# Side-chain substitutions in a minibinder against a chlamydial H-like protein

The target was the lipoyl-binding domain of the glycine cleavage system H-like protein from Chlamydia pneumoniae.

Target sequence: VVRLGLTEKMQKNLGAILHVDLPSVGSLCKEGEVLVILESSKSAIEVLSPVSGEVIDINLDLVDNPQKINEAPEGEGWLAVVR

Starting minibinder, 78 residues: QEQYFIWDQLVLVSPEDLLEYFEELSEELSDEEIEENLYDVMLDYLEENGIDAEDSERLRRVLYRFFKRVLREYIRRR

Predicted structure:
């Protein structure tokens, strides 16, 4: 079971995160497939899953507070939990 | 339960490239025409630039939000 998020360095490179398209809980992902899609001030970004498994949790707080990815990417700005 | 990190990312569209595209379209279309047809404008852009979004409604949804935001900035600057 892994909790996935961006590193501090990665979120800095992306700029201000304005919107997050999260996967559905219960869906299956494969390593290298798109897990999350982000809109930043600089671009639209596909975030690929580093693992294969089932999405068992997503951070719904990001729907209304996408900036948490910038503020605490390794903490409150987590994206998904995969098992 | 473990915590982690790191994956690849793909930067798909920059604001600068998109502003240039809107500038080109403005030679033949009004701002209103671009706005009313923005989804099709987006699809044309993606095809012309080799960005494959045909199989992902999720990707098209996020890209459309991005296109709308950049268009709004484009119009505001003029």
């Amino acid at each position: 079971v892994v909790r996935l998020g961006l590193t501090e360095k990665m979120q800095k490179n992306l700029g201000a995160i304005l919107h997050v398209d999260l996967p559905s809980v219960g869906s299956l992902c494969k390593e290298g497939e798109v897990l999350v899609i982000l809109e930043s001030s600089k671009s639209a970004i596909e975030v690929l899953s580093p693992v294969s498994g089932e999405v068992i949790d997503i951070n719904l707080d990001l729907v209304d507070n996408p900036q948490k990815i910038n503020e605490a990417p390794e903490g409150e700005g987590w994206l998904a939990v995969v098992r | 339960q473990e915590q982690y990190f790191i994956w690849d990312q793909l930067v798909l569209v920059s604001p600068e490239d998109l502003l240039e595209y809107f500038e080109e379209l403005s030679e033949e279309l009004s701002d209103e025409e671009i706005e009313e047809n923005l989804y099709d404008v987006m699809l044309d852009y993606l095809e012309e630039n080799g960005i494959d979004a045909e199989d992902s409604e999720r990707l098209r949804r996020v890209l459309y939000r991005f296109f709308k935001r950049v268009l709004r900035e484009y119009i505001r600057r003029r």

The site lay mostly along the target's strands. The binder's first strand paired with the target backbone at Val1, Arg3 and Gly5, while its third helix covered target Ile37 and set arginines against target Asp21 and Glu39. All structures and binding effects described here were predicted by computation, not measured in a laboratory. Each variant was made from the baseline, the best design up to that point.

## Asp8Gln and Leu10Arg

Against the starting baseline, the Asp8Gln and Leu10Arg variant won on predicted affinity and was carried forward. Both old residues had only grazed the target. Gln8, in a loop, now packed against target Leu48 and hydrogen-bonded to its backbone. Arg10, in the second strand, made a backbone hydrogen bond and a salt bridge with target Glu46. Better strand pairing and charge matching may both have contributed.

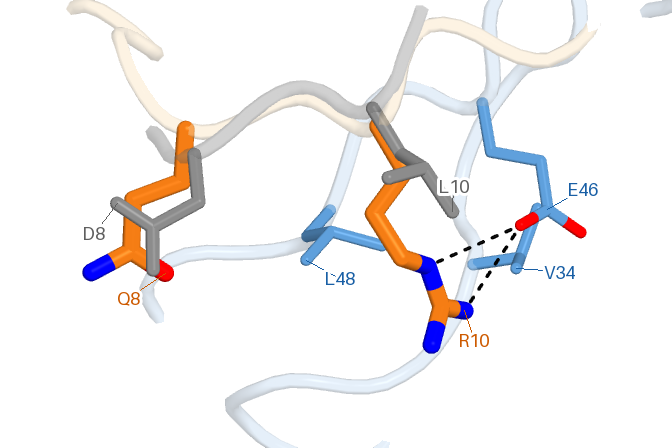
Asp8Gln and Leu10Arg near target Glu46 and Leu48, with old side chains gray, new ones orange and target residues blue. Each close-up shows one of several predicted models, with close polar atoms joined by dashes; the description keeps to bonds found in a majority of the models.

## Arg61Tyr and Phe66Asn

With Arg61Tyr and Phe66Asn, the binder was predicted to hold the target less firmly, and the baseline stayed. In the third helix, Arg61 had formed a salt bridge with target Asp21, and Phe66 had covered target Glu39 and Ser43. The variant could not be placed reliably, so blaming the lost charge or ring remained an inference.

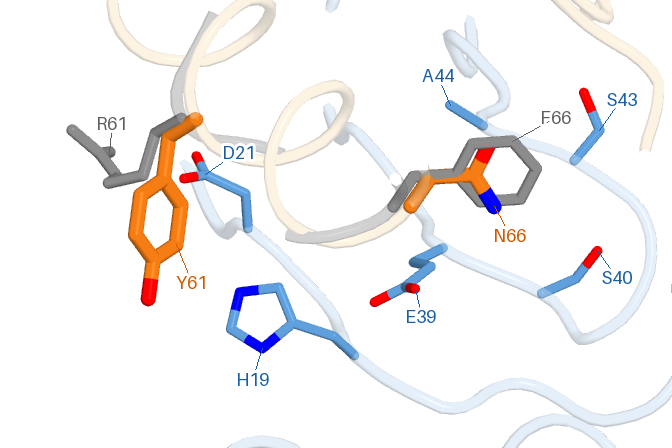
Arg61Tyr and Phe66Asn near target Asp21, Glu39 and Ser43.

## Ser14Glu and Phe66His

Ser14Glu and Phe66His tightened the modelled binding and were adopted. His66 kept the ring contacts with target Glu39 and Ser43 and added Ala44. Glu14, in the second strand, only brushed target Lys42, as serine had, though attraction between their charges may have helped.

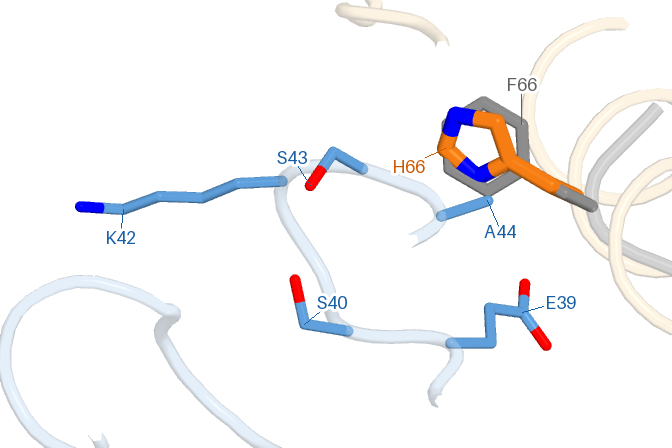
Phe66His beside target Glu39, Ser43 and Ala44.

## Trp7Asp and His66Phe

The Trp7Asp and His66Phe variant beat the baseline on computed affinity and replaced it. The restored phenylalanine touched the same target residues as histidine. Loop residue Trp7 had by now only skimmed target Thr7 and Met10, and Asp7 made no lasting contact. Trading an underused hydrophobic ring for a polar group may have suited the loop.

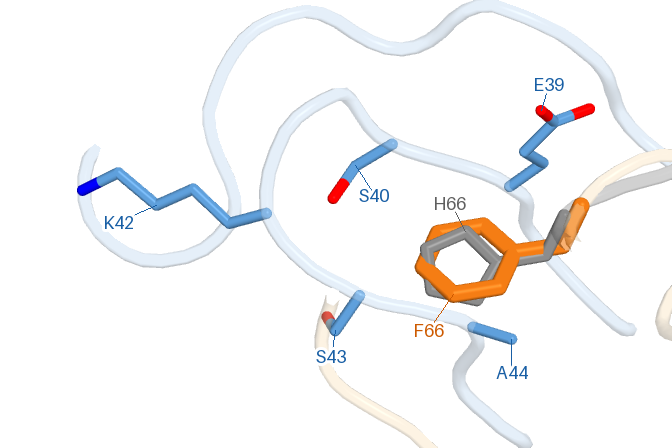
His66Phe beside target Glu39, Ser43 and Ala44.

## Gln8Ala

With Gln8Ala, the binder was expected to hold the target about as firmly, and Gln8 stayed. Alanine gave up packing against target Leu48 but kept the backbone hydrogen bond, suggesting that the glutamine side chain added little.

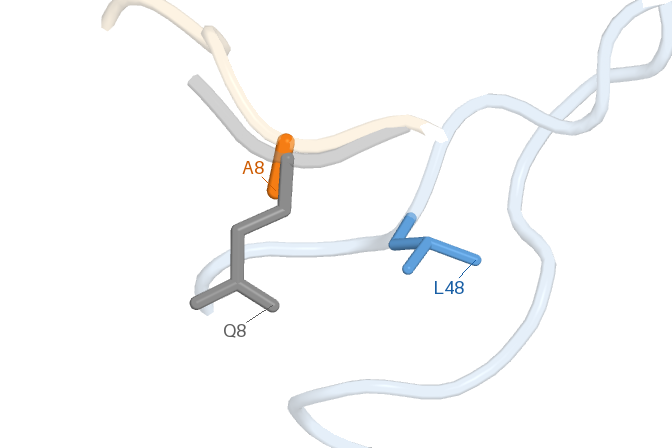
Gln8Ala beside target Leu48.

## Glu2Lys and Phe66Gly

Glu2Lys and Phe66Gly left predicted binding far weaker and were dropped. Lys2 preserved the first strand's backbone bonds to target Val1 and Arg3. Gly66 lost the ring's packing against target Glu39, Ser43 and Ala44. Glycine also tends to destabilize helices, making it the likelier cause, although the charge reversal near target Arg3 could have contributed.

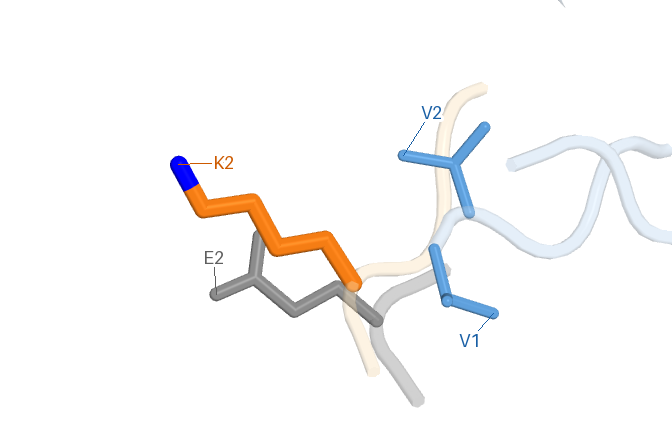
Glu2Lys beside target Val1 and Val2.

## Tyr4His and Ile6Tyr

The Tyr4His and Ile6Tyr variant roughly tied with the baseline on predicted affinity and was not kept. Both first-strand positions lost their backbone bonds and their packing against target Leu4 and Pro50, touching target Thr7 instead. Binder Gln1 took over Glu2's pairing with target Val1 and Arg3, so a shift in strand register may have compensated.

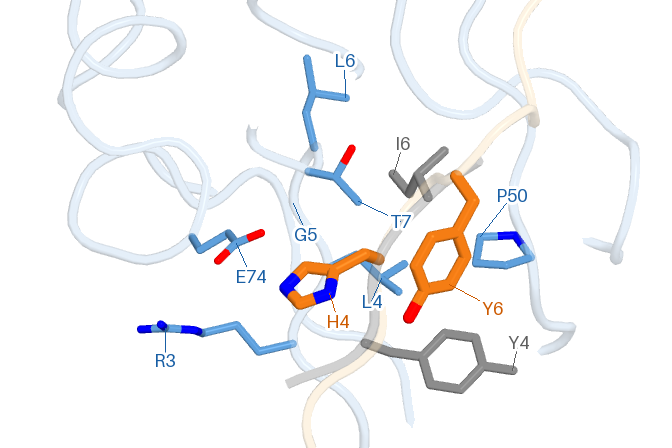
Tyr4His and Ile6Tyr near target Leu4, Gly5, Thr7 and Pro50.

## Tyr4Ala

With Tyr4Ala, the binder was predicted to hold the target slightly more firmly, and this became the baseline. Alanine kept the backbone bonds to target Arg3 and Gly5 while shedding contacts with target Leu4, Pro50 and Val51. Binder Ile6 traded target Leu4 for Met10. The ring appeared dispensable, though the contacts did not clearly explain the gain.

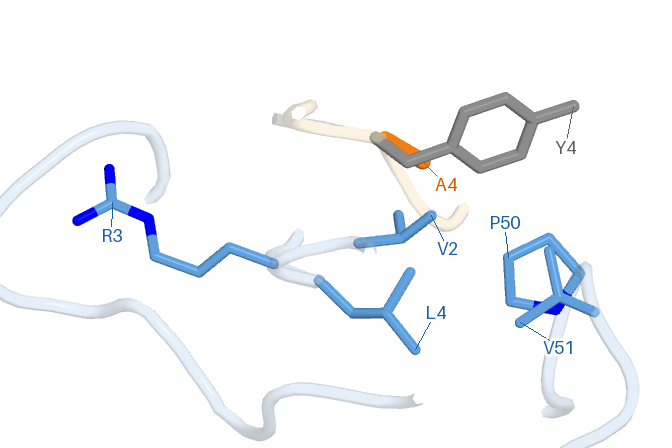
Tyr4Ala near target Leu4, Pro50 and Val51.

## Asp7Leu and Arg10Val

Asp7Leu and Arg10Val loosened the computed binding and were set aside. Binder position 7 hardly reached target Met10 with either residue. Val10 retained the backbone bond to target Glu46 but lost the salt bridge and packing, the more plausible source of the decline.

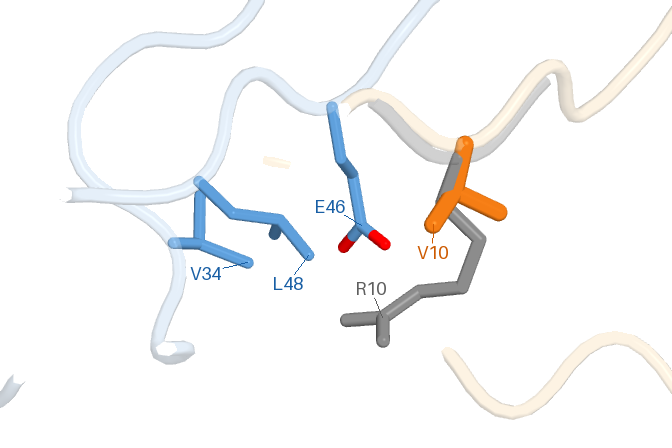
Arg10Val near target Val34, Glu46 and Leu48.

## Ile6Asp and Leu12Met

Against the baseline, the Ile6Asp and Leu12Met variant lost on predicted affinity and was dropped. Asp6 kept its backbone bond but lost isoleucine's contacts with target Leu6, Met10 and Val47. Met12 preserved leucine's second-strand contacts and added target Ile45. Placing a carboxylate among nonpolar side chains probably cost more than methionine could return.

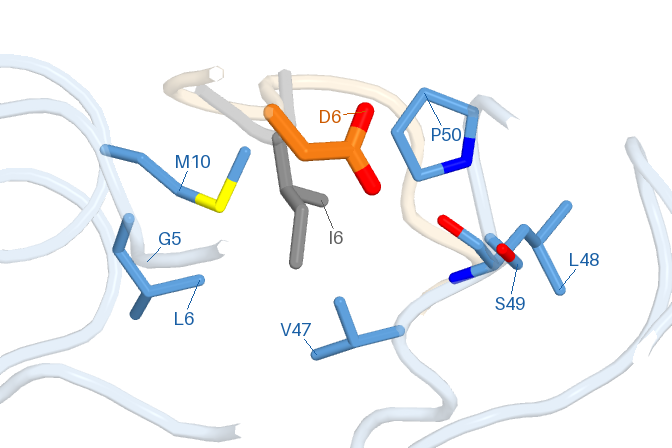
Ile6Asp near target Leu6, Met10, Val47 and Pro50.

## Gln1Ile and Arg10Phe

With Gln1Ile and Arg10Phe, the modelled binder held the target far less firmly, and neither was kept. The terminal Ile1 gained packing against target Val1. Phe10 leaned on target Leu48 instead of forming a salt bridge with Glu46, and binder Gln8 lost its backbone bond and packing with that leucine. The ring may thus have disturbed the neighboring loop as well as removing a charge pair.

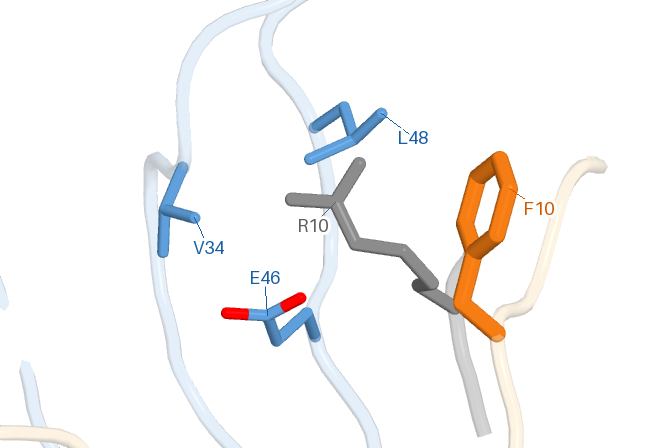
Arg10Phe near target Glu46 and Leu48.

## Phe5Ile and Arg69His

Phe5Ile and Arg69His left expected binding much looser and were discarded. Ile5, in the first strand, still touched target Thr7 but lost Glu74. In the third helix, Arg69 had rested against target Leu18, formed a salt bridge with Glu39 and hydrogen-bonded to the Ser40 backbone. The shorter, mostly neutral histidine sustained none of these, which probably explained much of the loss.

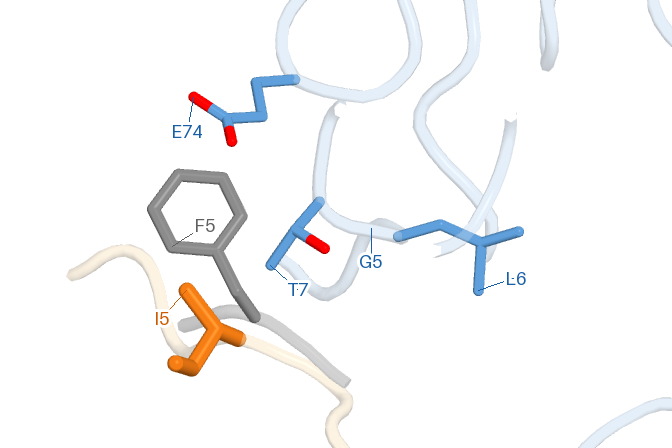
Phe5Ile near target Thr7 and Glu74.

## Gln3Ser and Pro15Lys

The Gln3Ser and Pro15Lys variant won on computed affinity and became the baseline. Ser3 lost the first strand's hydrogen bond to the target Glu74 backbone. Lys15, in the first helix, kept proline's packing against target Lys42 and added a backbone bond to it. Proline lacks an amide hydrogen, so the benefit may have come from the backbone rather than lysine's charge.

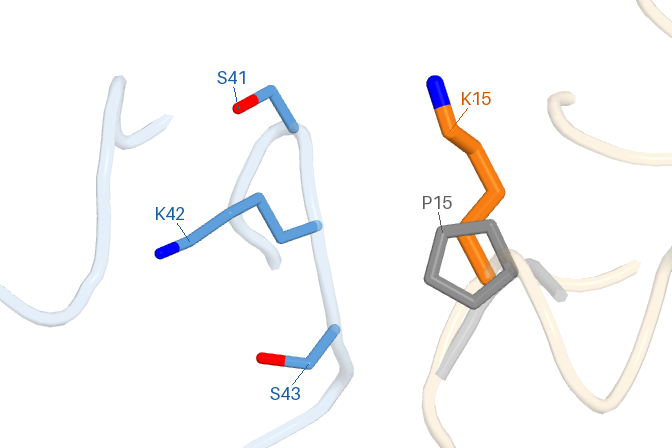
Pro15Lys beside target Ser41, Lys42 and Ser43.

## Gln1Leu and Arg58His

With Gln1Leu and Arg58His, the predicted hold was about as firm, and the baseline stood. His58 hydrogen-bonded to target Asp21, but the salt bridges from binder positions 58 and 61 disappeared. Leu1 extended its packing from target Val1 to Val2 and Arg3. Either these effects offset each other or the bridges mattered little.

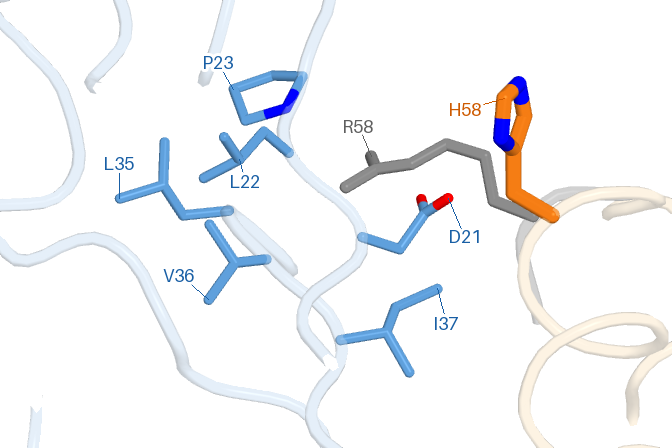
Arg58His near target Asp21 and Leu35.

## Ala4Glu and Glu14Pro

Ala4Glu and Glu14Pro weakened the modelled binding and were not retained. Glu4 kept its backbone bonds and gained packing against target Leu4 and Pro50, while binder position 14 remained peripheral. The contacts gave no clear cause, but a charge on a nonpolar patch or a proline in a strand could each have been costly.

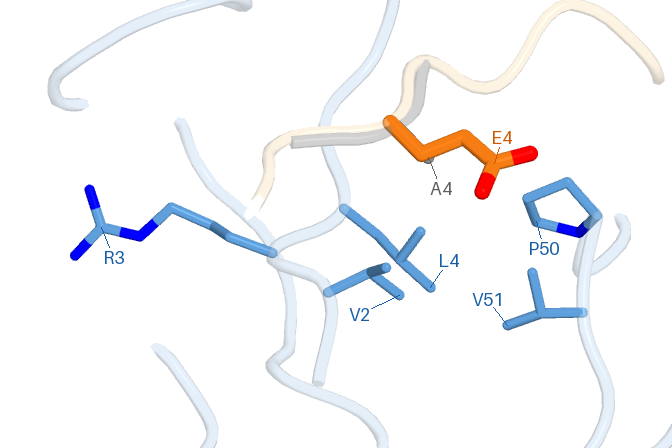
Ala4Glu near target Leu4 and Pro50.

## Asp7Thr and Val13Ile

The Asp7Thr and Val13Ile variant came out about level on predicted affinity, leaving the baseline in place. Thr7, like aspartate, scarcely met target Met10, and Ile13 kept valine's backbone bond to target Ala44. Neither side chain appeared to contribute much directly.

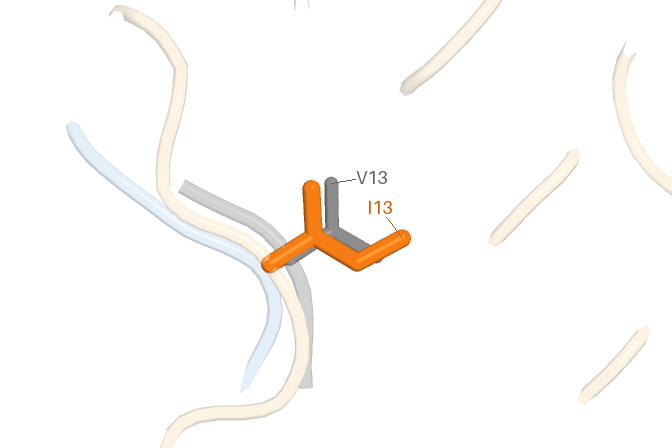
Val13Ile, with no target residue close enough to be drawn.

## Ile6Ala and Leu59Arg

With Ile6Ala and Leu59Arg, the binder was predicted to hold the target slightly more firmly, and both were kept. In the third helix, Arg59 exchanged leucine's contact with target Ile37 for a salt bridge to Glu46. Ala6 lost its side-chain packing but kept the backbone bond to target Gly5. The new charge pair may have outweighed that loss.

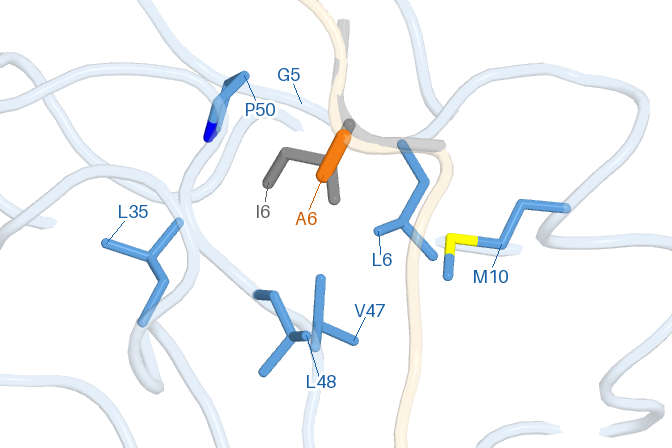
Ile6Ala near target Gly5, Met10, Val47 and Pro50.

## The combined substitutions

The Ile6Ala and Leu59Arg variant was the best overall, with predicted binding far better than the start. It also carried Gln3Ser, Tyr4Ala, Trp7Asp, Asp8Gln, Leu10Arg, Ser14Glu and Pro15Lys.

Final sequence: QESAFADQQRVLVEKEDLLEYFEELSEELSDEEIEENLYDVMLDYLEENGIDAEDSERRRRVLYRFFKRVLREYIRRR

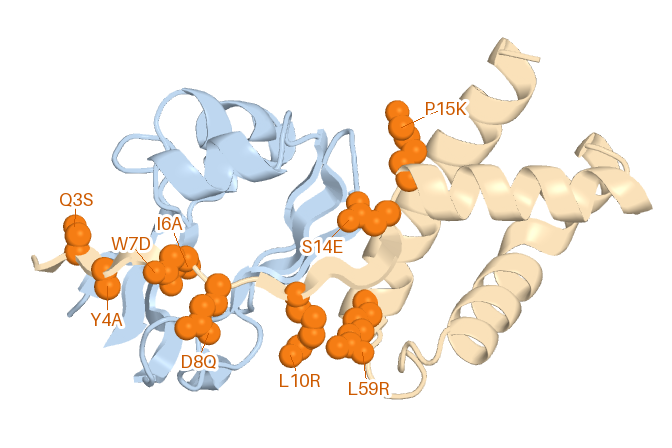
The final complex, with the target pale blue, the binder pale orange and side chains that differ from the start as orange spheres.

Most substitutions came in pairs, so individual preferences were largely inferred. The predictions favored backbone pairing along two target stretches: binder positions 2, 4 and 6 with target Val1, Arg3 and Gly5, and binder positions 8, 10, 12, 13 and 15 with target Lys42 through Leu48. Alanine sufficed at 4, 6 and 8, polar residues suited 7, and lysine was preferred to proline at 15.

For side chains, the predictions favored arginines facing the target's acids: binder 10 and 59 at Glu46, 65 and 69 at Glu39 and, less decisively, 58 and 61 at Asp21. Binder Phe5, Val62 and a phenylalanine or histidine ring at 66 supplied packing. They disfavored variants with acidic residues at 4 or 6, hydrophobic residues at 10, proline at 14, glycine or asparagine at 66, or isoleucine at 5 combined with histidine at 69.